# Reading a minibinder's interface with VapC

The starting design is a 69-residue helical minibinder that lays its third helix against the target, the bacterial ribonuclease VapC. All structures and binding outcomes here are computed predictions, and none comes from an assay.

Target: MIGLDTNVLVRFLVEDDPDQGRAARALFDRLTEADPGFLSREVMIETVWVLERAYRFDRAQISGALSGLLDAAELVIEAGEDIALALERYRKGGPGMADHMIRIAADRAGCDTVYTFDRKAAAQGDMTLLT

Starting design: SEEEEELERKAEELVREVRSGELTSIEELDKAIEELEELIERAVKYPPLNATFNWLYMLVVFKRKRLAR

Predicted structure:
Amino acid sequence: MIGLDTNVLVRFLVEDDPDQGRAARALFDRLTEADPGFLSREVMIETVWVLERAYRFDRAQISGALSGLLDAAELVIEAGEDIALALERYRKGGPGMADHMIRIAADRAGCDTVYTFDRKAAAQGDMTLLT
Amino acid sequence: SEEEEELERKAEELVREVRSGELTSIEELDKAIEELEELIERAVKYPPLNATFNWLYMLVVFKRKRLAR
């Protein structure tokens, strides 16, 4: 099992660097269920941010791509069920992907609420604005 | 553009086909791979479409390899 960094995943998806894109594709082609690639939750969250900010993808395009990765048996995605839930919420609106993941992690820990200074996260992400 | 709109329609169709599980034979998967290889090249200047064709290609190639075992 091998770990995949954010930049490898982005080069595979976007192919804006021919040499790195070719190397990333060759790496993905070697993955199997028995010898999978690993994507951490940190890589998944960072990939959303990069596609949104650097490449100007909309939420439907980002959610589609990352959901496609979740469908691959040859990829082991850390906290895959939480990532899937966060992507579903992210697609529907509200704050960024990281905030959706923060709220889900807080639920798993049994938190009563999550305090934030972020007005959007409080209004749309089921968090409590700290004043 | 007219080319971007055509690629968008093809992406929507392929997303549906791949996710519904309609592509079940080696022949169907090989045909999809050939089409996706062309679409990936055509979509280079449209990054979100290029990304869509790349993750579709990944899923189809993975499924094709699993069926060939």
């Amino acid at each position: 099992m091998i770990g995949l960094d954010t930049n490898v995943l982005v080069r595979f998806l976007v192919e804006d660097d021919p040499d790195q894109g070719r190397a990333a594709r060759a790496l993905f082609d070697r993955l199997t269920e028995a010898d999978p690639g690993f994507l951490s939750r940190e890589v998944m969250i960072e990939t959303v941010w990069v596609l949104e900010r650097a490449y100007r993808f909309d939420r439907a395009q980002i959610s589609g791509a990352l959901s496609g990765l979740l469908d691959a048996a040859e990829l082991v995605i850390e906290a895959g069920e939480d990532i899937a839930l966060a992507l579903e919420r992210y697609r529907k609106g509200g704050p960024g992907m990281a905030d959706h993941m923060i709220r889900i992690a807080a639920d798993r820990a049994g938190c009563d609420t999550v305090y934030t200074f972020d007005r959007k996260a409080a209004a749309q992400g089921d968090m409590t604005l700290l004043t | 553009s007219e080319e971007e709109e055509e690629l968008e329609r093809k992406a929507e169709e392929l997303v549906r086909e791949v996710r519904s599980g309609e592509l079940t034979s080696i022949e169907e998967l090989d045909k999809a791979i050939e089409e996706l290889e062309e679409l990936i090249e055509r979509a280079v200047k449209y990054p979100p479409l290029n990304a869509t064709f790349n993750w579709l290609y990944m899923l189809v190639v993975f499924k094709r390899k699993r069926l060939a075992r």

Along that helix, binder Ala51, Trp55, Met58 and Phe62 cover a largely nonpolar stretch of VapC. Around them, binder Arg19, Arg66 and Arg69 form salt bridges with target Asp71, Glu74 and Glu33, respectively. Each variant carries mutations in the binder and is compared with the template, the best design so far.

## Variant 1

Q: What does Met58→Val do?

A: It is predicted to diminish binding sharply. Methionine reaches target Phe12, Phe28, Leu69 and Leu75, while valine meets only the phenylalanines. Binder Asn54 also loses its hydrogen bond to target Leu13's backbone. Valine may be too small for this hydrophobic patch.

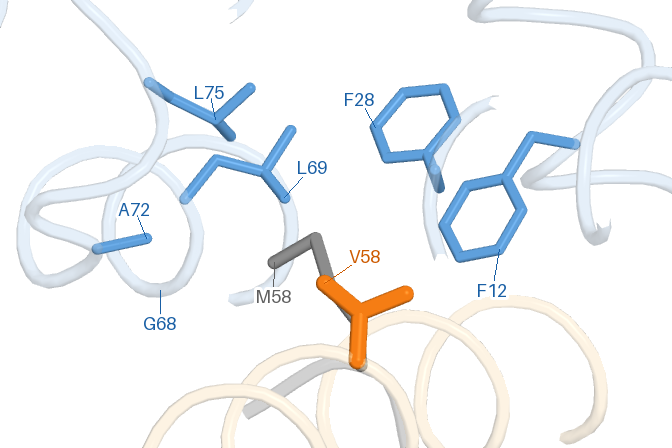
Met58→Val near target Phe12, Phe28, Leu69 and Leu75, with the old side chain gray, the new orange and target residues blue. In every panel, a dashed line is a polar contact in that particular model; some don't hold up in repeat predictions, and the text doesn't count them.

## Variant 2

Q: How does Trp55→Tyr fare?

A: The calculation favors it, and it becomes the template. Both rings rest on target Gly64, Ala65 and Gly68, whose tiny or absent side chains leave a flat helical surface. Binder Arg19 gains hydrogen bonds to target Ser67 and Gly64's backbone, and binder Asn54 now packs against target Leu13. The smaller ring may let these neighbors settle closer.

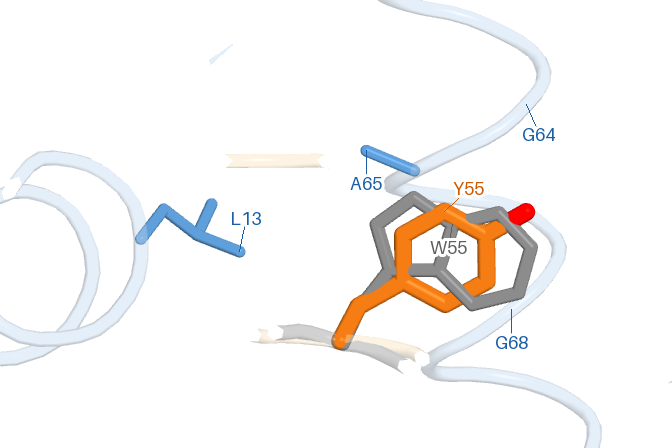
Trp55→Tyr beside target Gly64, Ala65 and Gly68.

## Variant 3

Q: What follows from Lys65→Leu?

A: The mutation is predicted to be deleterious. Lysine donates a hydrogen bond to the backbone of target Asp29. Leucine's side chain has no donor and only grazes that residue, which probably explains the cost.

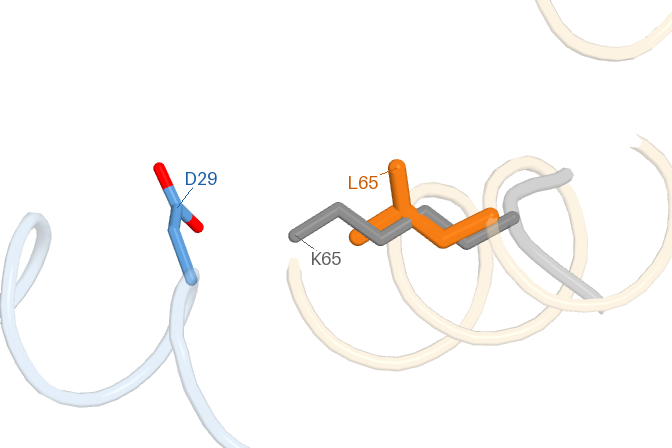
Lys65→Leu beside target Asp29.

## Variant 4

Q: What is the effect of Pro48→Tyr/Met58→Ile?

A: The pair is predicted to boost binding and joins the template. Tyr48, like proline, lies against target Phe57 and Gln61. Ile58 keeps target Phe12 and Phe28 but gives up Leu69 and Leu75, as valine did, so that loss alone cannot explain variant 1.

Binder Tyr57 gains a hydrogen bond to target Asp29, binder Asn54 meets target Phe12, and binder Leu59 trades target Asp71 for Gly68. Neither mutation can be credited separately.

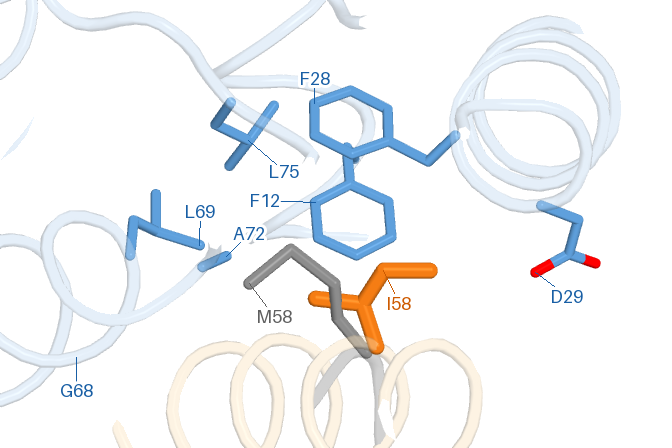
Met58→Ile near target Phe12, Phe28, Leu69 and Leu75.

## Variant 5

Q: How does the calculation treat Phe62→Arg?

A: It is strongly disfavored. Phenylalanine sits against target Leu31, Ala72 and Glu74, whereas the arginine variant cannot be placed reliably. Despite the nearby glutamate, a flexible, charged chain seems a poor substitute for the ring.

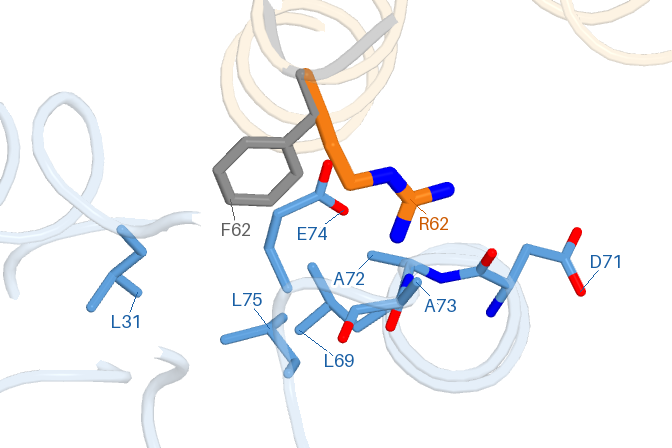
Phe62→Arg, overlaid on the template's pose, near target Leu31, Ala72 and Glu74.

## Variant 6

Q: What comes of Asn54→Glu/Phe62→Leu?

A: Together they are predicted to be highly deleterious. In the template, Asn54 touches target Phe12, Leu13 and Glu15 and hydrogen-bonds to Leu13's backbone. The variant has no dependable binding geometry. Glutamate might repel target Glu15, and leucine lacks Phe62's flat face, but either or both could be responsible.

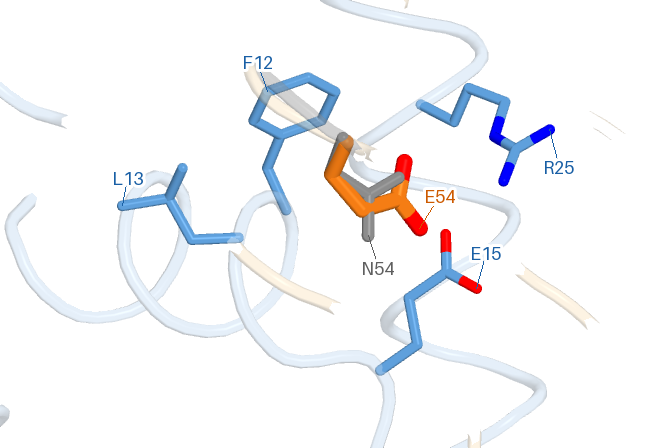
Asn54→Glu, overlaid on the template's pose, near target Phe12, Leu13 and Glu15.

## Variant 7

Q: What happens with Tyr55→Asn?

A: Predicted binding is greatly diminished, and the complex's arrangement becomes uncertain. A short, polar amide probably cannot cover target Gly64, Ala65 and Gly68 as the ring does.

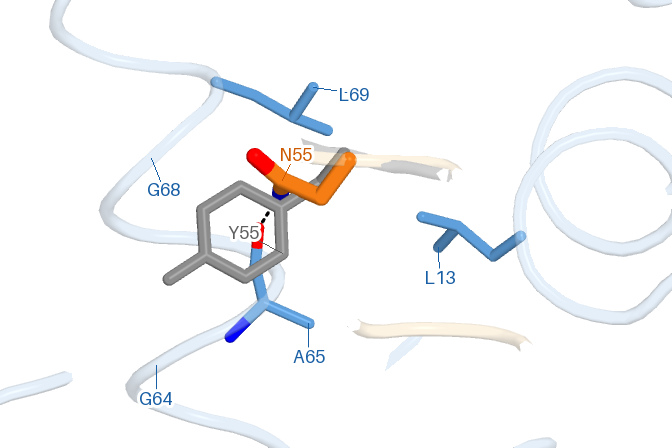
Tyr55→Asn near target Gly64, Ala65 and Gly68.

## Variant 8

Q: How does Arg19→Leu/Ile40→Val compare with the template?

A: The calculation disfavors it. On the first helix, Arg19 pairs with target Asp71 and hydrogen-bonds to target Gly64's backbone, while leucine makes no lasting contact. On the second, either residue at position 40 just brushes target Glu15 and Arg25. Losing arginine is the likelier cause, though it is not tested alone.

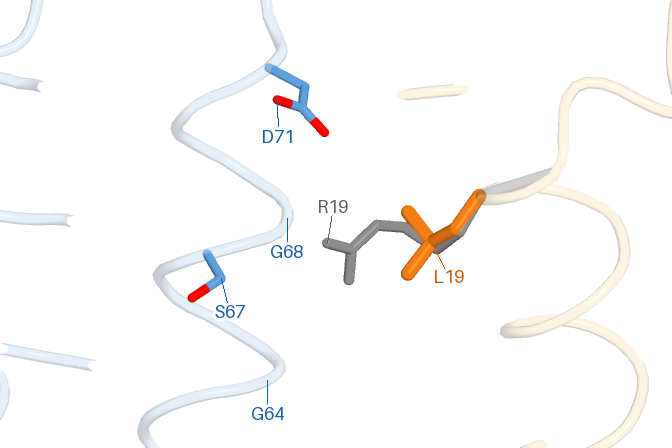
Arg19→Leu near target Gly64, Ser67 and Asp71.

## Variant 9

Q: What is predicted for Ala51→Phe?

A: It is strongly deleterious in the calculation. Alanine nestles against target Leu13 and Phe57, with a backbone-to-backbone hydrogen bond to Leu13. Phenylalanine also reaches target Leu51, Gln61 and Ala65, but that bond disappears.

Binder Phe62 gains target Leu75, yet binder Arg19 loses its salt bridge, and binder Pro47 and Asn54 leave target Phe57 and Phe12, respectively. The added bulk plausibly pushes the helix out of position.

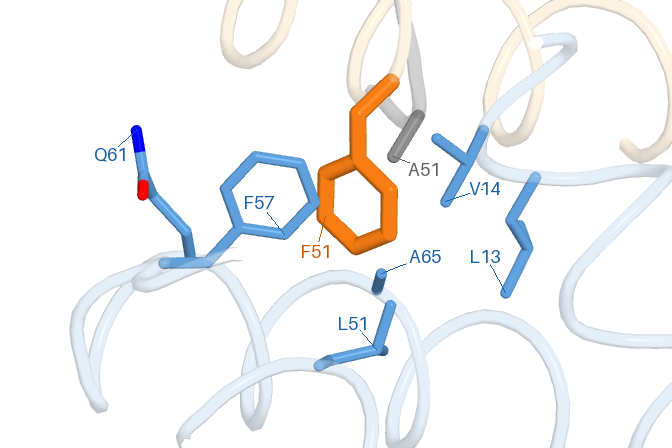
Ala51→Phe among target Leu13, Leu51, Phe57, Gln61 and Ala65.

## Variant 10

Q: Where does Tyr55→Asp lead?

A: It is predicted to diminish binding greatly. Of tyrosine's three packing partners, aspartate retains only target Ala65, although hydrogen bonds to the backbone of target Gly68 and Leu69 appear. Binder Arg19 loses its links to target Gly64 and Asp71, and binder Asn54 stops packing against target Leu13. As with asparagine, a small polar group apparently cannot replace the ring's coverage.

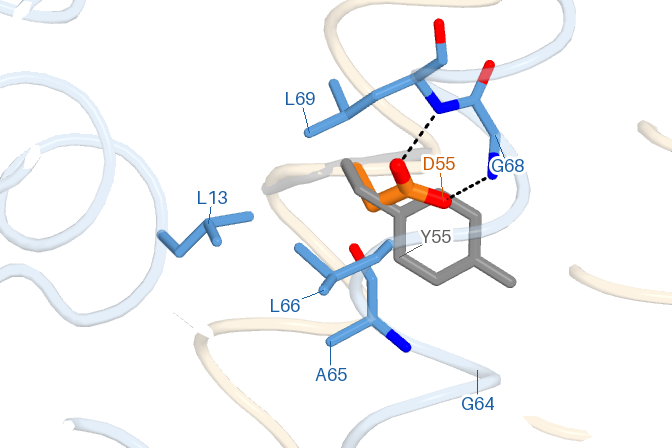
Tyr55→Asp near target Ala65, Gly68 and Leu69.

## Variant 11

Q: What does Asn54→Ser do?

A: It is predicted to be neutral, so Asn54 stays. Serine gives up target Glu15 but still touches target Phe12 and Leu13, hydrogen-bonding to both backbones where asparagine bonds only to Leu13's. Binder Pro47 also gains contact with target Tyr55. Either small, uncharged polar residue seems to suit this exposed backbone.

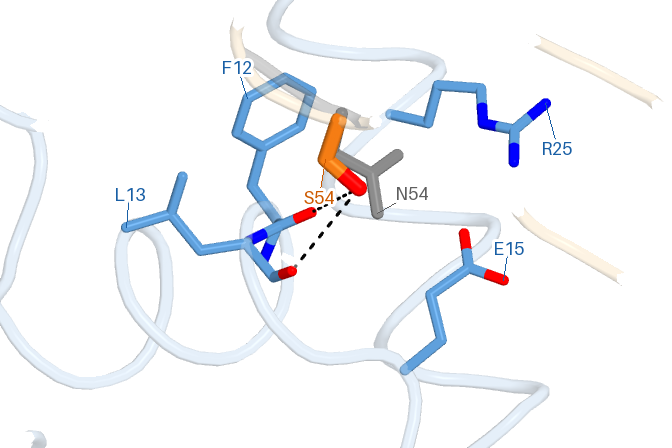
Asn54→Ser beside target Phe12, Leu13 and Glu15.

## Variant 12

Q: How does Phe62→Gln fare?

A: The calculation strongly disfavors it. Glutamine keeps target Ala72 and Glu74 and hydrogen-bonds to target Ala73's backbone, but lets go of target Leu31. Elsewhere, contacts shift both ways: binder Tyr57 leaves target Arg25, for example, while binder Leu59 regains target Asp71. The new hydrogen bond apparently cannot make up for the missing ring.

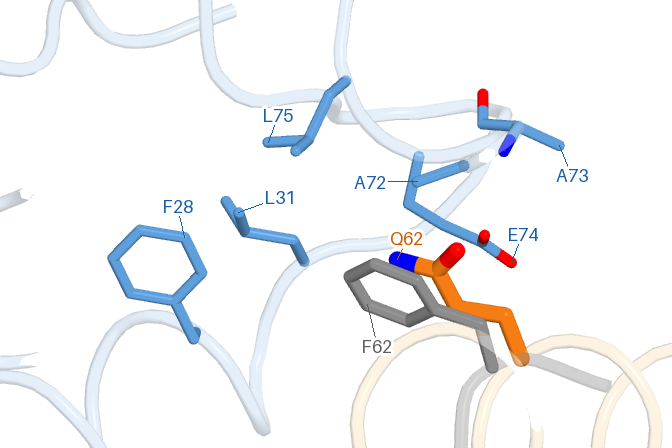
Phe62→Gln near target Leu31, Ala72, Ala73 and Glu74.

## Variant 13

Q: What follows from Val44→Ile?

A: The predicted effect is neutral, and the template stands. Both versions of this loop residue only skim target Glu15, so the extra carbon probably has little to touch. Binder Asn54's contact with target Phe12 and binder Tyr57's bond to target Asp29 lapse without evident cost.

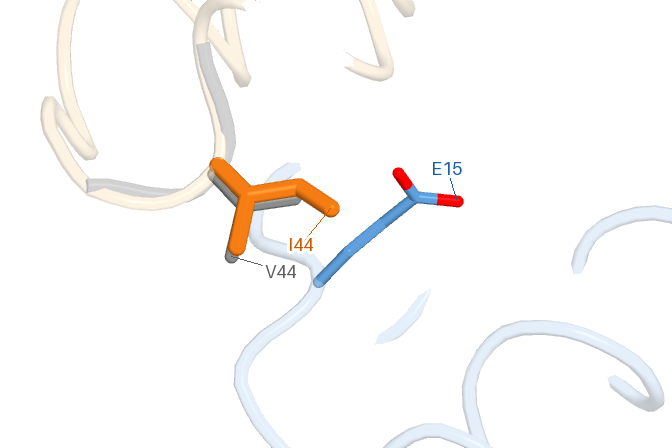
Val44→Ile near target Glu15.

## Variant 14

Q: What is the effect of Phe62→Tyr?

A: The calculation finds it neutral, and Phe62 is retained. Tyrosine preserves contact with target Leu31, Ala72 and Glu74, adding packing and a hydrogen bond to the backbone at target Phe28. Binder Ile58 gains target Asp29, but binder Tyr57 and Lys65 lose hydrogen bonds to target Asp29 and Leu31, respectively. With the ring intact, these changes may cancel.

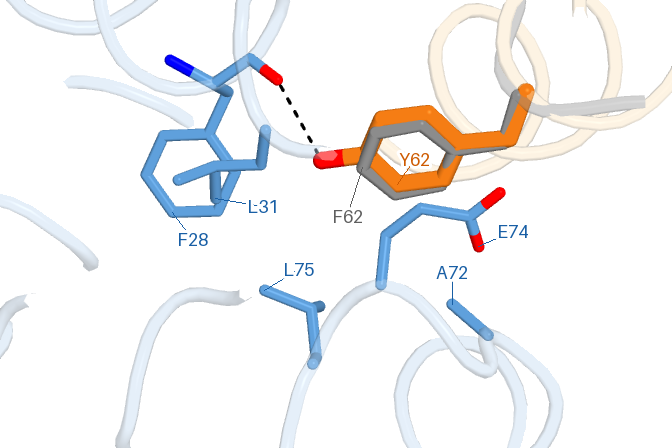
Phe62→Tyr among target Phe28, Leu31, Ala72 and Glu74.

## Variant 15

Q: What happens with Asn50→Lys?

A: It is predicted to be beneficial and enters the template. Near the start of the third helix, both residues hydrogen-bond to target Glu15's backbone, but the longer lysine also lies against that residue. Binder Asn54 gains a hydrogen bond to target Phe12's backbone. Positive charge beside the glutamate may help too, although no salt bridge appears.

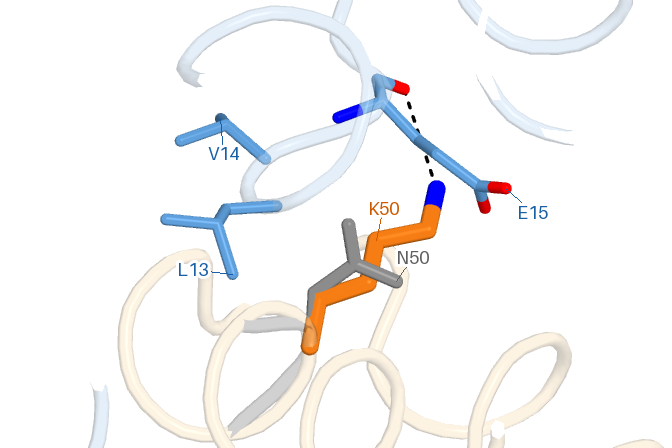
Asn50→Lys beside target Leu13, Val14 and Glu15.

## Variant 16

Q: What is predicted for Phe62→Ile?

A: It is strongly disfavored by the calculation, and no trustworthy placement emerges. Isoleucine is hydrophobic but branched, and probably cannot span target Leu31, Ala72 and Glu74 as a flat ring does. Only the aromatic replacement holds its own here.

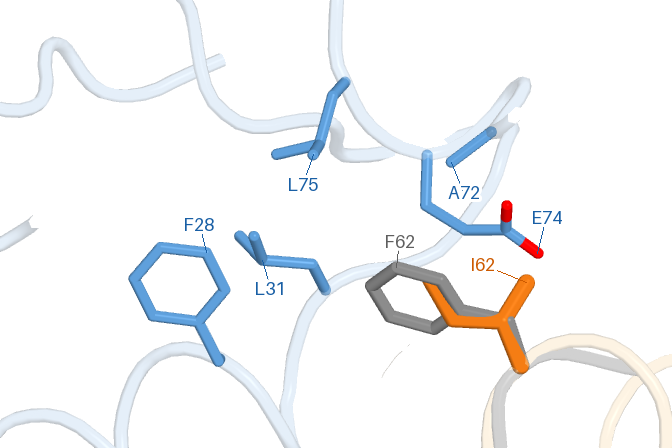
Phe62→Ile, overlaid on the template's pose, near target Leu31, Ala72 and Glu74.

## What VapC wants from a binder

The best design is variant 15, carrying Pro48→Tyr/Asn50→Lys/Trp55→Tyr/Met58→Ile. The calculation strongly favors it over the start and models its interface confidently.

Final design: SEEEEELERKAEELVREVRSGELTSIEELDKAIEELEELIERAVKYPYLKATFNYLYILVVFKRKRLAR

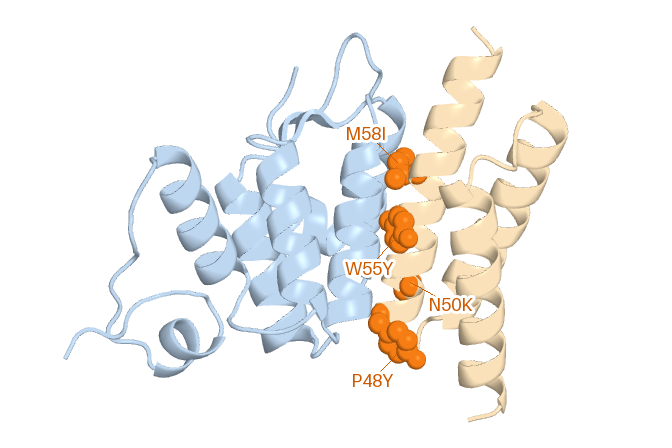
The final complex, with the target pale blue, the binder pale orange and side chains that differ from the start as orange spheres.

The predictions favor aromatic rings at two binder positions: tyrosine at 55, over target Gly64, Ala65 and Gly68, and phenylalanine or tyrosine at 62, by target Leu31 and Ala72. Near target Leu13, they favor small Ala51 and either asparagine or serine at 54. Binder Ile58, against target Phe12 and Phe28, is supported only together with binder Tyr48.

Around the edges, they favor binder Lys50 and Lys65, which bond to target backbone, and probably binder Arg19, which pairs with target Asp71. The salt bridges from binder Arg66 and Arg69 persist but are untested.

The calculations advise against bulk at binder position 51, small polar residues at 55, valine at 58, nonaromatic residues at 62 and leucine at 65.